The target is a DUF721 domain-containing protein from Capnocytophaga.

Target sequence: MSSYNLRYNSETPLKDVILAIFKRYNLNYGIDKVRVKEAWVEVMGKTIVRYTVNVRLQGSRLYVTLNNASLREDLNYGKSKLVNMLNEHLQKEVVKDIIFL

Starting nanobody, numbered sequentially like the target: QVQLQESGGGLVQAGDSLRLSCAASGRTSSIKVVGWFRQAPGKEREFVAASILFTLYADSVKGRFTISRNNAKNTVYLQMNSLKPEDTAVYYCVALSRDYSNIDYLEEVADYWGQGTQVTVSS

In silico complex, binder last:
Amino acid sequence: MSSYNLRYNSETPLKDVILAIFKRYNLNYGIDKVRVKEAWVEVMGKTIVRYTVNVRLQGSRLYVTLNNASLREDLNYGKSKLVNMLNEHLQKEVVKDIIFL
Amino acid sequence: QVQLQESGGGLVQAGDSLRLSCAASGRTSSIKVVGWFRQAPGKEREFVAASILFTLYADSVKGRFTISRNNAKNTVYLQMNSLKPEDTAVYYCVALSRDYSNIDYLEEVADYWGQGTQVTVSS
Repeated sequence: MSSYNLRYNSETPLKDVILAIFKRYNLNYGIDKVRVKEAWVEVMGKTIVRYTVNVRLQGSRLYVTLNNASLREDLNYGKSKLVNMLNEHLQKEVVKDIIFL
Repeated sequence: QVQLQESGGGLVQAGDSLRLSCAASGRTSSIKVVGWFRQAPGKEREFVAASILFTLYADSVKGRFTISRNNAKNTVYLQMNSLKPEDTAVYYCVALSRDYSNIDYLEEVADYWGQGTQVTVSS
């Protein structure tokens, strides 16, 4: 119930401006959730996607479920490079860490 | 610039093993990705193996081929076991000077290619 319609009202309460800013941040996060899944596919390619069961973003942490234990170990060893490659593809620092499950 | 030179090819019988070497020279500290492609007569060039953040193999060689590196010697190896006549091809070493993980495009984006070494497997 916090959303507010900002029109020609120069006396709009500060709380309504703050809520509009938060709504904009939540929209950007929703876009980031979609874009990061697409980035995983593009950065890793079909071969790795074949082993990928699920990809989800919670905050700045990317959870990736893999159905191959050897691949999981290898990717976890190089995860700092993966973070950089994903964010470079996104042209934005969306991911700060990756958790392989 | 980086220069790649393959060696170790030859004629072997089915079931034999062979180890290919790929010696890198020049500005080798810039190399981030290494891999192998092969091309049989009358066929398109195909992916064999790559060492990036992880190791990937084509399904046709998985379990039989192993890619490895000796960074002190700037050399990449392809150990090929249980060779089959369908493994007959010219084998090419490739390298890329940036982090890259999508093998679907490795052939297009590779910075350096070797001249190739012939592997022939007779039945």

All structures here are computer models, and every effect on binding is predicted from them rather than measured.

L53→Q/Y100→D is predicted to destabilize the complex severely, and the variant cannot be placed reliably on the target. In the parent, here the starting nanobody, L53 of CDR2 rests against the target's K81, L82 and M85, while Y100 of CDR3 grazes M85. Polar groups may suit this largely greasy helical surface poorly, though either substitution could be responsible.

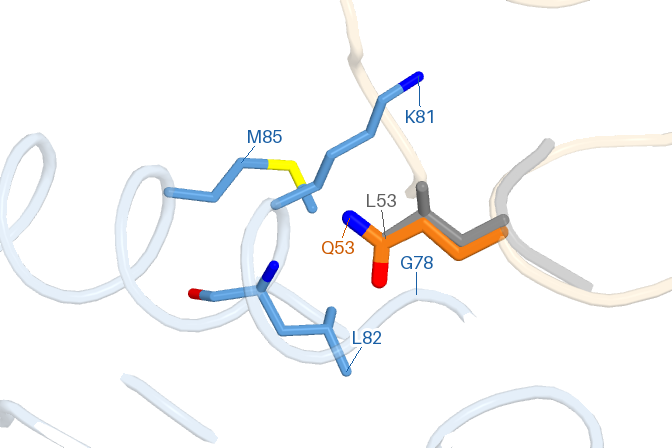
L53→Q overlaid on the parent's pose near target G78, K81, L82 and M85, with the old side chain gray, the new one orange and target residues blue. Throughout, dashed lines are the polar contacts of just the one model drawn; the description keeps to bonds found in a majority of the models.

With F54→L/D59→Y/N102→F, the modelled interaction gets much weaker and no dependable pose emerges. The parent's F54 lies against target M44, I48, L71, D74 and L75, and its D59 forms a salt bridge with R50. N102, in CDR3, hydrogen-bonds to the target backbone at E42 and V43. The variant gives up a ring, a charge and an amide together, so their effects cannot be separated.

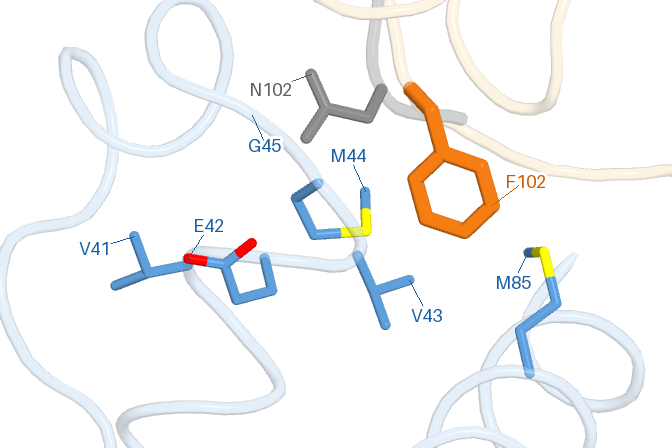
N102→F overlaid on the parent's pose beside target E42, V43, M44 and G45.

N102→D alone is predicted to be strongly destabilizing, again leaving the binding mode uncertain. Aspartate is nearly the shape of asparagine, but it carries a negative charge and cannot donate a hydrogen bond. The side-chain amide's bond to the backbone of target E42 therefore probably matters.

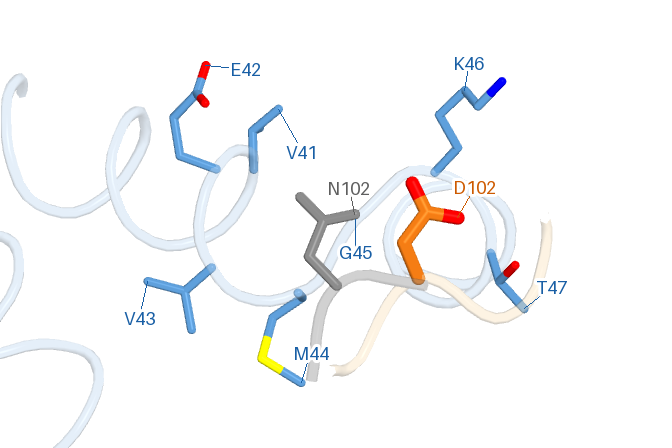
N102→D with the target stretch from V41 to T47.

The modelled interaction weakens sharply with Y100→W/S101→N, and the nanobody finds no settled position. The parent's S101 hydrogen-bonds to the backbone of target V43 and touches M44. Asparagine may fit poorly there, or tryptophan may crowd the loop near target M85.

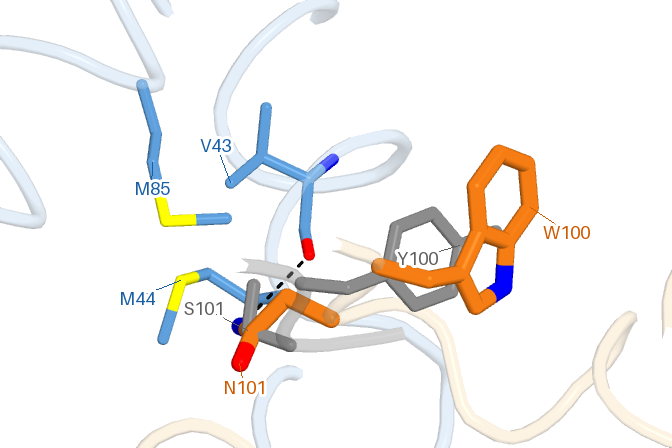
Y100→W/S101→N near target V43, M44 and M85.

S101→M is predicted to stabilize the complex, and this variant becomes the parent. The serine's hydrogen bond to target V43 goes, but methionine keeps the contact with M44 and reaches L82 and M85. Elsewhere, binder L53 gains target G78, while binder F54 loses M44 and the D59 salt bridge drops out. A flexible nonpolar chain across this hydrophobic patch appears to be worth more than the contacts given up.

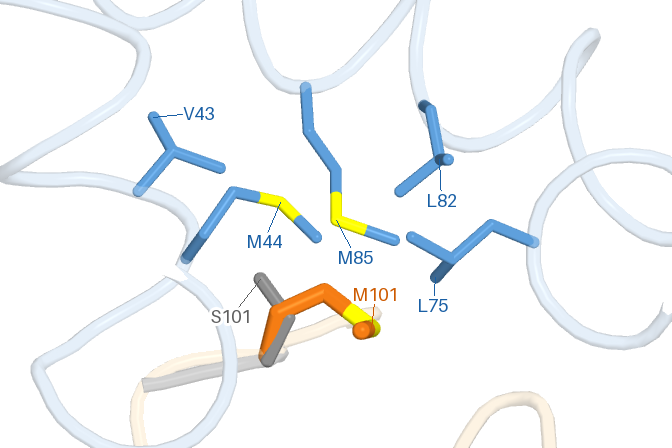
S101→M among target V43, M44, L75, L82 and M85.

Y100→L/M101→F makes the modelled interaction weaker. The binder's L100 only brushes target M85, as the tyrosine did. F101 keeps methionine's partners and adds L75, and the D59 salt bridge returns, but binder L53 loses target K81 and L82. The rigid ring may be displacing its CDR2 neighbor, although the leucine could also contribute.

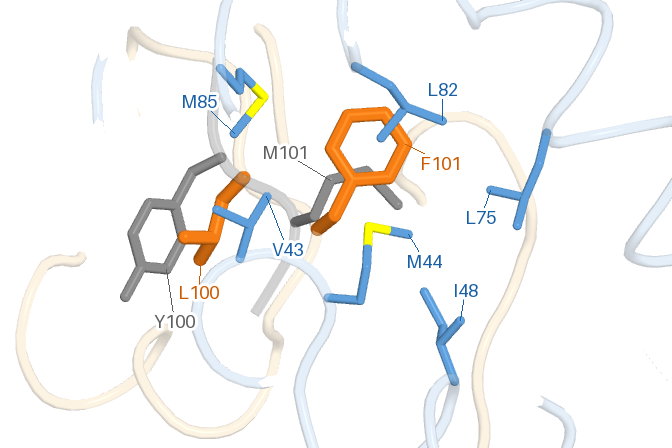
Y100→L/M101→F with target M44, L75, L82 and M85.

D99→L, in CDR3, is predicted to destabilize the complex. Leucine touches target K81 and M85 just as aspartate does, but cannot form the salt bridge with K81. Binder L53 also loses target G78, and a restored D59 bridge to R50 does not compensate. Position 99 seems to need charge as well as contact.

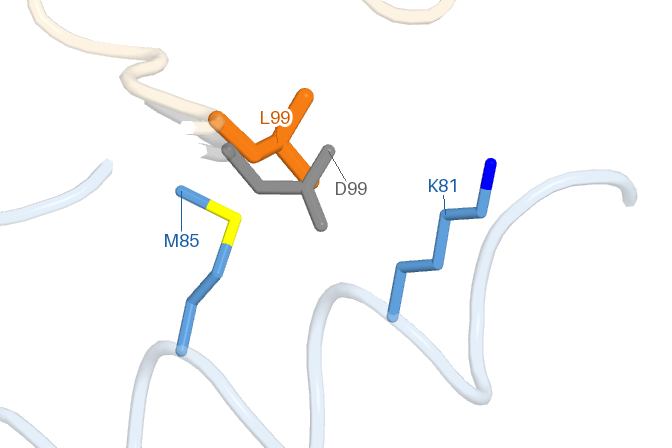
D99→L beside target K81 and M85.

For L53→S/D99→F, the predicted destabilization is large, with no trustworthy pose. Serine is too short to cover target G78, K81 and L82 as leucine does, and phenylalanine cannot pair with the charge of K81. Both changes plausibly loosen the grip on the same helix.

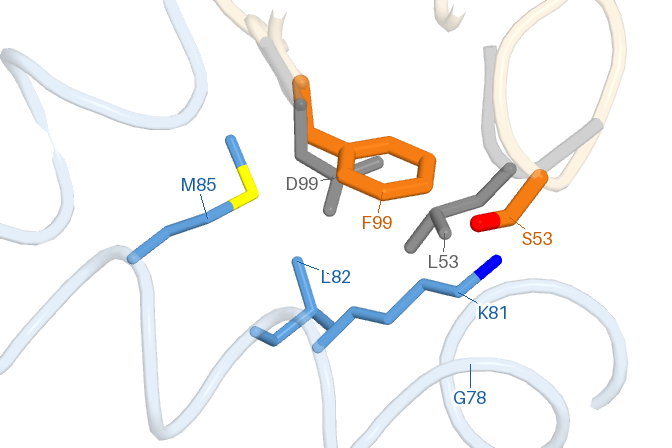
L53→S/D99→F facing target G78, K81, L82 and M85.

The modelled interaction also gets far weaker with L53→Y/N102→H/I103→T, whose placement is unresolved. The parent's I103 is only in glancing contact with target T47. Losing the N102 amide could suffice, given the result with aspartate, but a bulky tyrosine against the target helix may add to the cost.

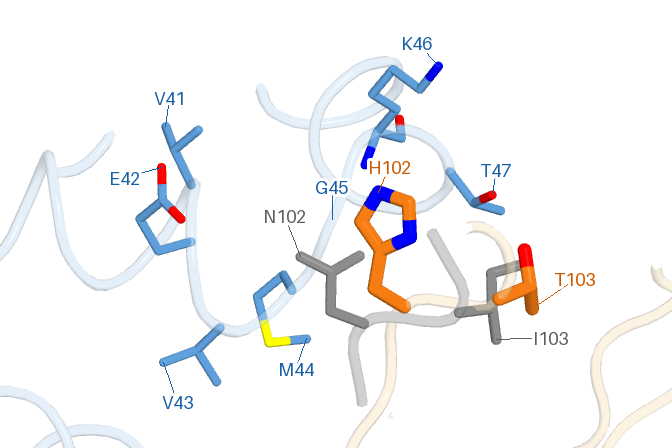
N102→H/I103→T overlaid on the parent's pose along target V41 to T47.

L56→H/M101→D/N102→F is predicted to destabilize the complex greatly, and the model cannot settle on an arrangement. The parent's L56 merely skims target T47, so the other substitutions are likelier causes. One puts a charge against target M44, L82 and M85, and the other removes the amide that bonds to E42.

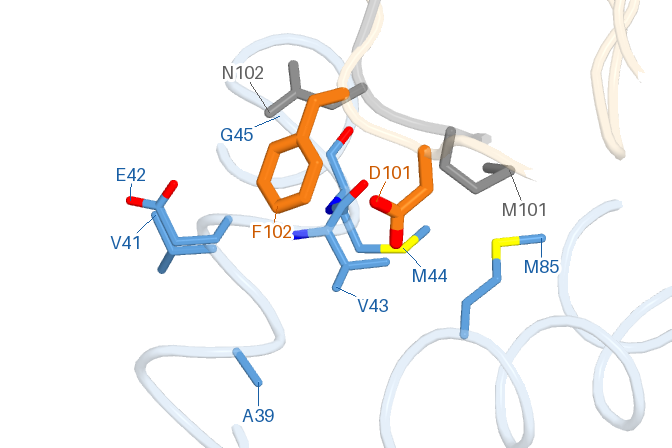
M101→D/N102→F overlaid on the parent's pose near target E42, V43, M44 and M85.

With D99→W/M101→V, the modelled interaction gets weaker. Tryptophan still lies against target K81 and M85, without the salt bridge. The shorter valine touches V43, M44 and M85 but no longer reaches L82. Either loss could account for the decline.

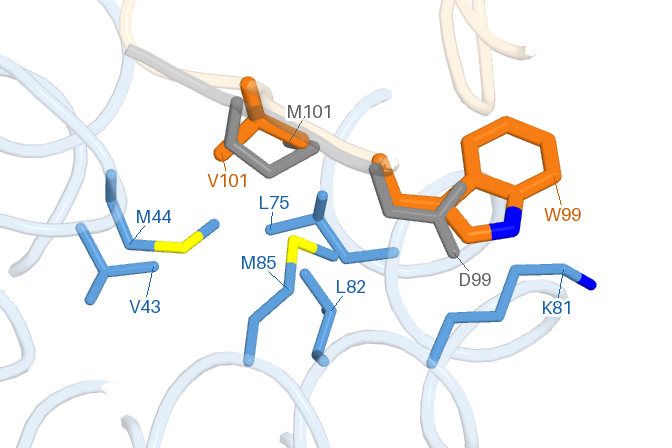
D99→W/M101→V with target V43, M44, K81, L82 and M85.

I103→L leaves the predicted stability essentially unchanged, and the parent is kept. Both isomers make only light contact with target T47, so the position of the branch seems to matter little here.

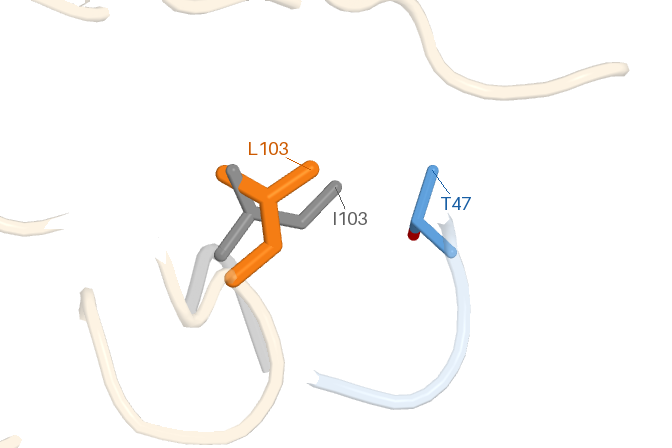
I103→L next to target T47.

L53→I/F54→I makes the modelled interaction stronger, and both substitutions pass into the new parent. I53 keeps target K81 and L82 and trades G78 for M85. I54 keeps D74 and L75 while giving up I48 and L71, and binder D59 regains its salt bridge with R50. Compact, branched side chains may let CDR2 sit more comfortably, but neither can be credited alone. Touching more target residues is evidently not always an advantage.

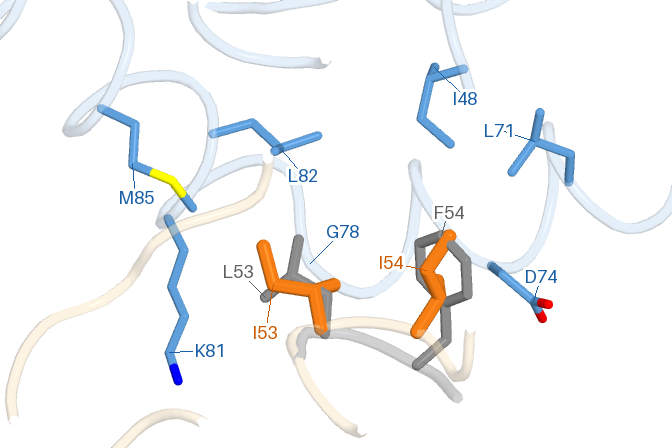
L53→I/F54→I with target I48, L71, D74, G78, K81, L82 and M85.

S97→P/A110→V is predicted to be heavily destabilizing and leaves the pose in doubt. Neither CDR3 position has a lasting contact with the target, so direct contacts offer no explanation. Proline's constrained backbone or valine's extra bulk may distort the loop that presents binder residues 99 to 104.

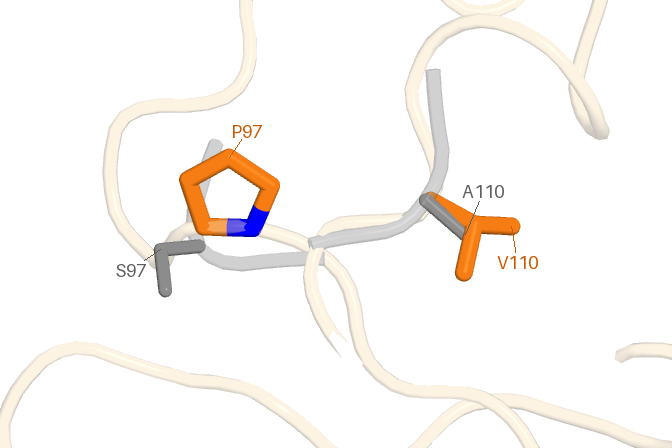
S97→P/A110→V overlaid on the parent's pose, with no target residue close enough to be drawn.

I52→A/T55→K/Y105→K is predicted to stabilize the complex, and all three are carried forward in the parent. In CDR3, Y105 only grazes target E42, whereas K105 forms a salt bridge with it. Binder I53 also gains target G78, while M101 loses L82 and N102 loses M44. The new charge pair is the most visible explanation. CDR2 positions 52 and 55 make no persistent target contact before or after, but an indirect contribution is possible.

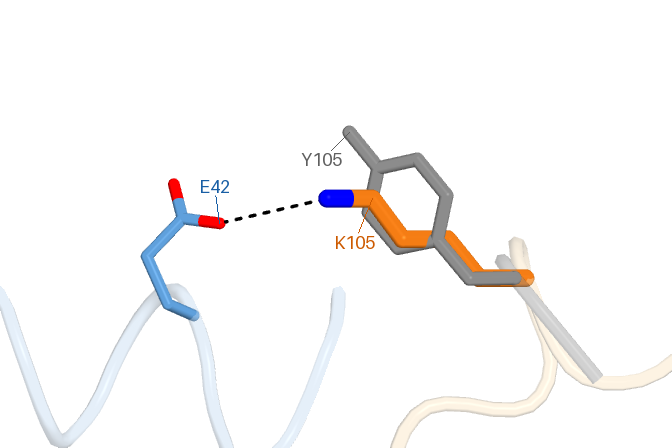
Y105→K beside target E42.

The modelled interaction becomes much weaker with I53→P/D99→S/Y100→S, and no reliable binding mode remains. Proline may reshape CDR2 where it meets target G78, K81 and L82. The serines remove the charge that pairs with K81 and the ring that skims M85, so several causes are plausible.

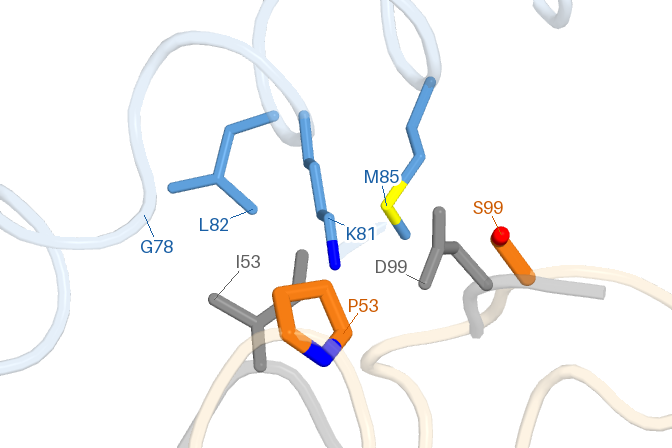
I53→P/D99→S near target G78, K81, L82 and M85.

I54→W is predicted to destabilize the complex markedly. The contact pattern does not explain this: tryptophan still meets target D74 and L75, binder L56 gains I48, and binder M101 gains V43 and L82. Since both phenylalanine and isoleucine are accommodated at position 54, the larger indole may simply be too bulky to fit without strain.

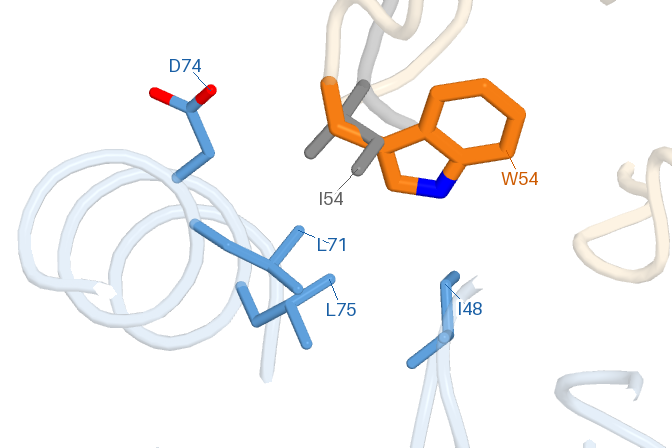
I54→W among target I48, L71, D74 and L75.

I53→L/D99→S weakens the modelled interaction. Leucine meets the same target residues as isoleucine, namely G78, K81 and L82. Serine keeps M85 but loses K81 altogether, including the salt bridge. That loss is the likelier cause, in line with the earlier D99→L result.

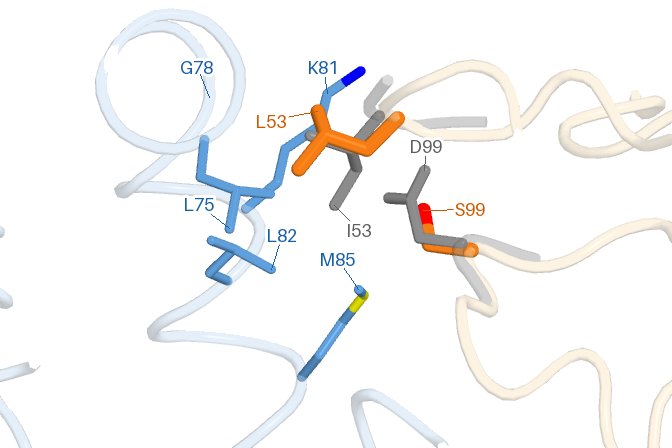
I53→L/D99→S with target G78, K81, L82 and M85.

The best design overall carries I52→A/L53→I/F54→I/T55→K/S101→M/Y105→K. Its interface is modelled with confidence, and its predicted interaction is much stronger than that of the starting nanobody.

Final sequence: QVQLQESGGGLVQAGDSLRLSCAASGRTSSIKVVGWFRQAPGKEREFVAASAIIKLYADSVKGRFTISRNNAKNTVYLQMNSLKPEDTAVYYCVALSRDYMNIDKLEEVADYWGQGTQVTVSS

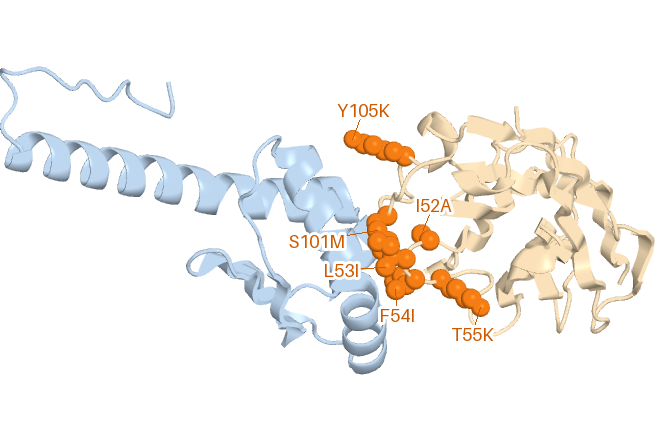
The whole final complex, with the target pale blue, the binder pale orange and the side chains that differ from the start as orange spheres.

Against this target, the predictions favor moderately sized nonpolar side chains on the helical surface. The binder's I53 covers target G78, K81 and L82, its I54 meets D74 and L75, and its M101 lies against M44 and M85. Methionine at 101 is the one gain traced to a single substitution, while the isoleucines are supported as a pair.

Around that patch, the predictions favor specific polar partners. Binder position 102 does best as asparagine, which bonds to the target backbone at E42 and V43, with D104 nearby bonding to the backbone of K46. Position 99 does best as aspartate, paired with target K81, and a lysine at 105 opposite E42 belongs to an improved combination. Binder D59 pairs with target R50, although that bridge comes and goes without tracking the outcome. Position 103, beside target T47, accepts isoleucine or leucine.

The predictions argue most directly against tryptophan at binder position 54, aspartate at 102 and loss of the negative charge at 99. They also disfavor polar residues at 53, asparagine or aspartate at 101, and proline at 53 or 97, though these appear only alongside other substitutions. Throughout, a good fit and matched charges appear to count for more than extra bulk.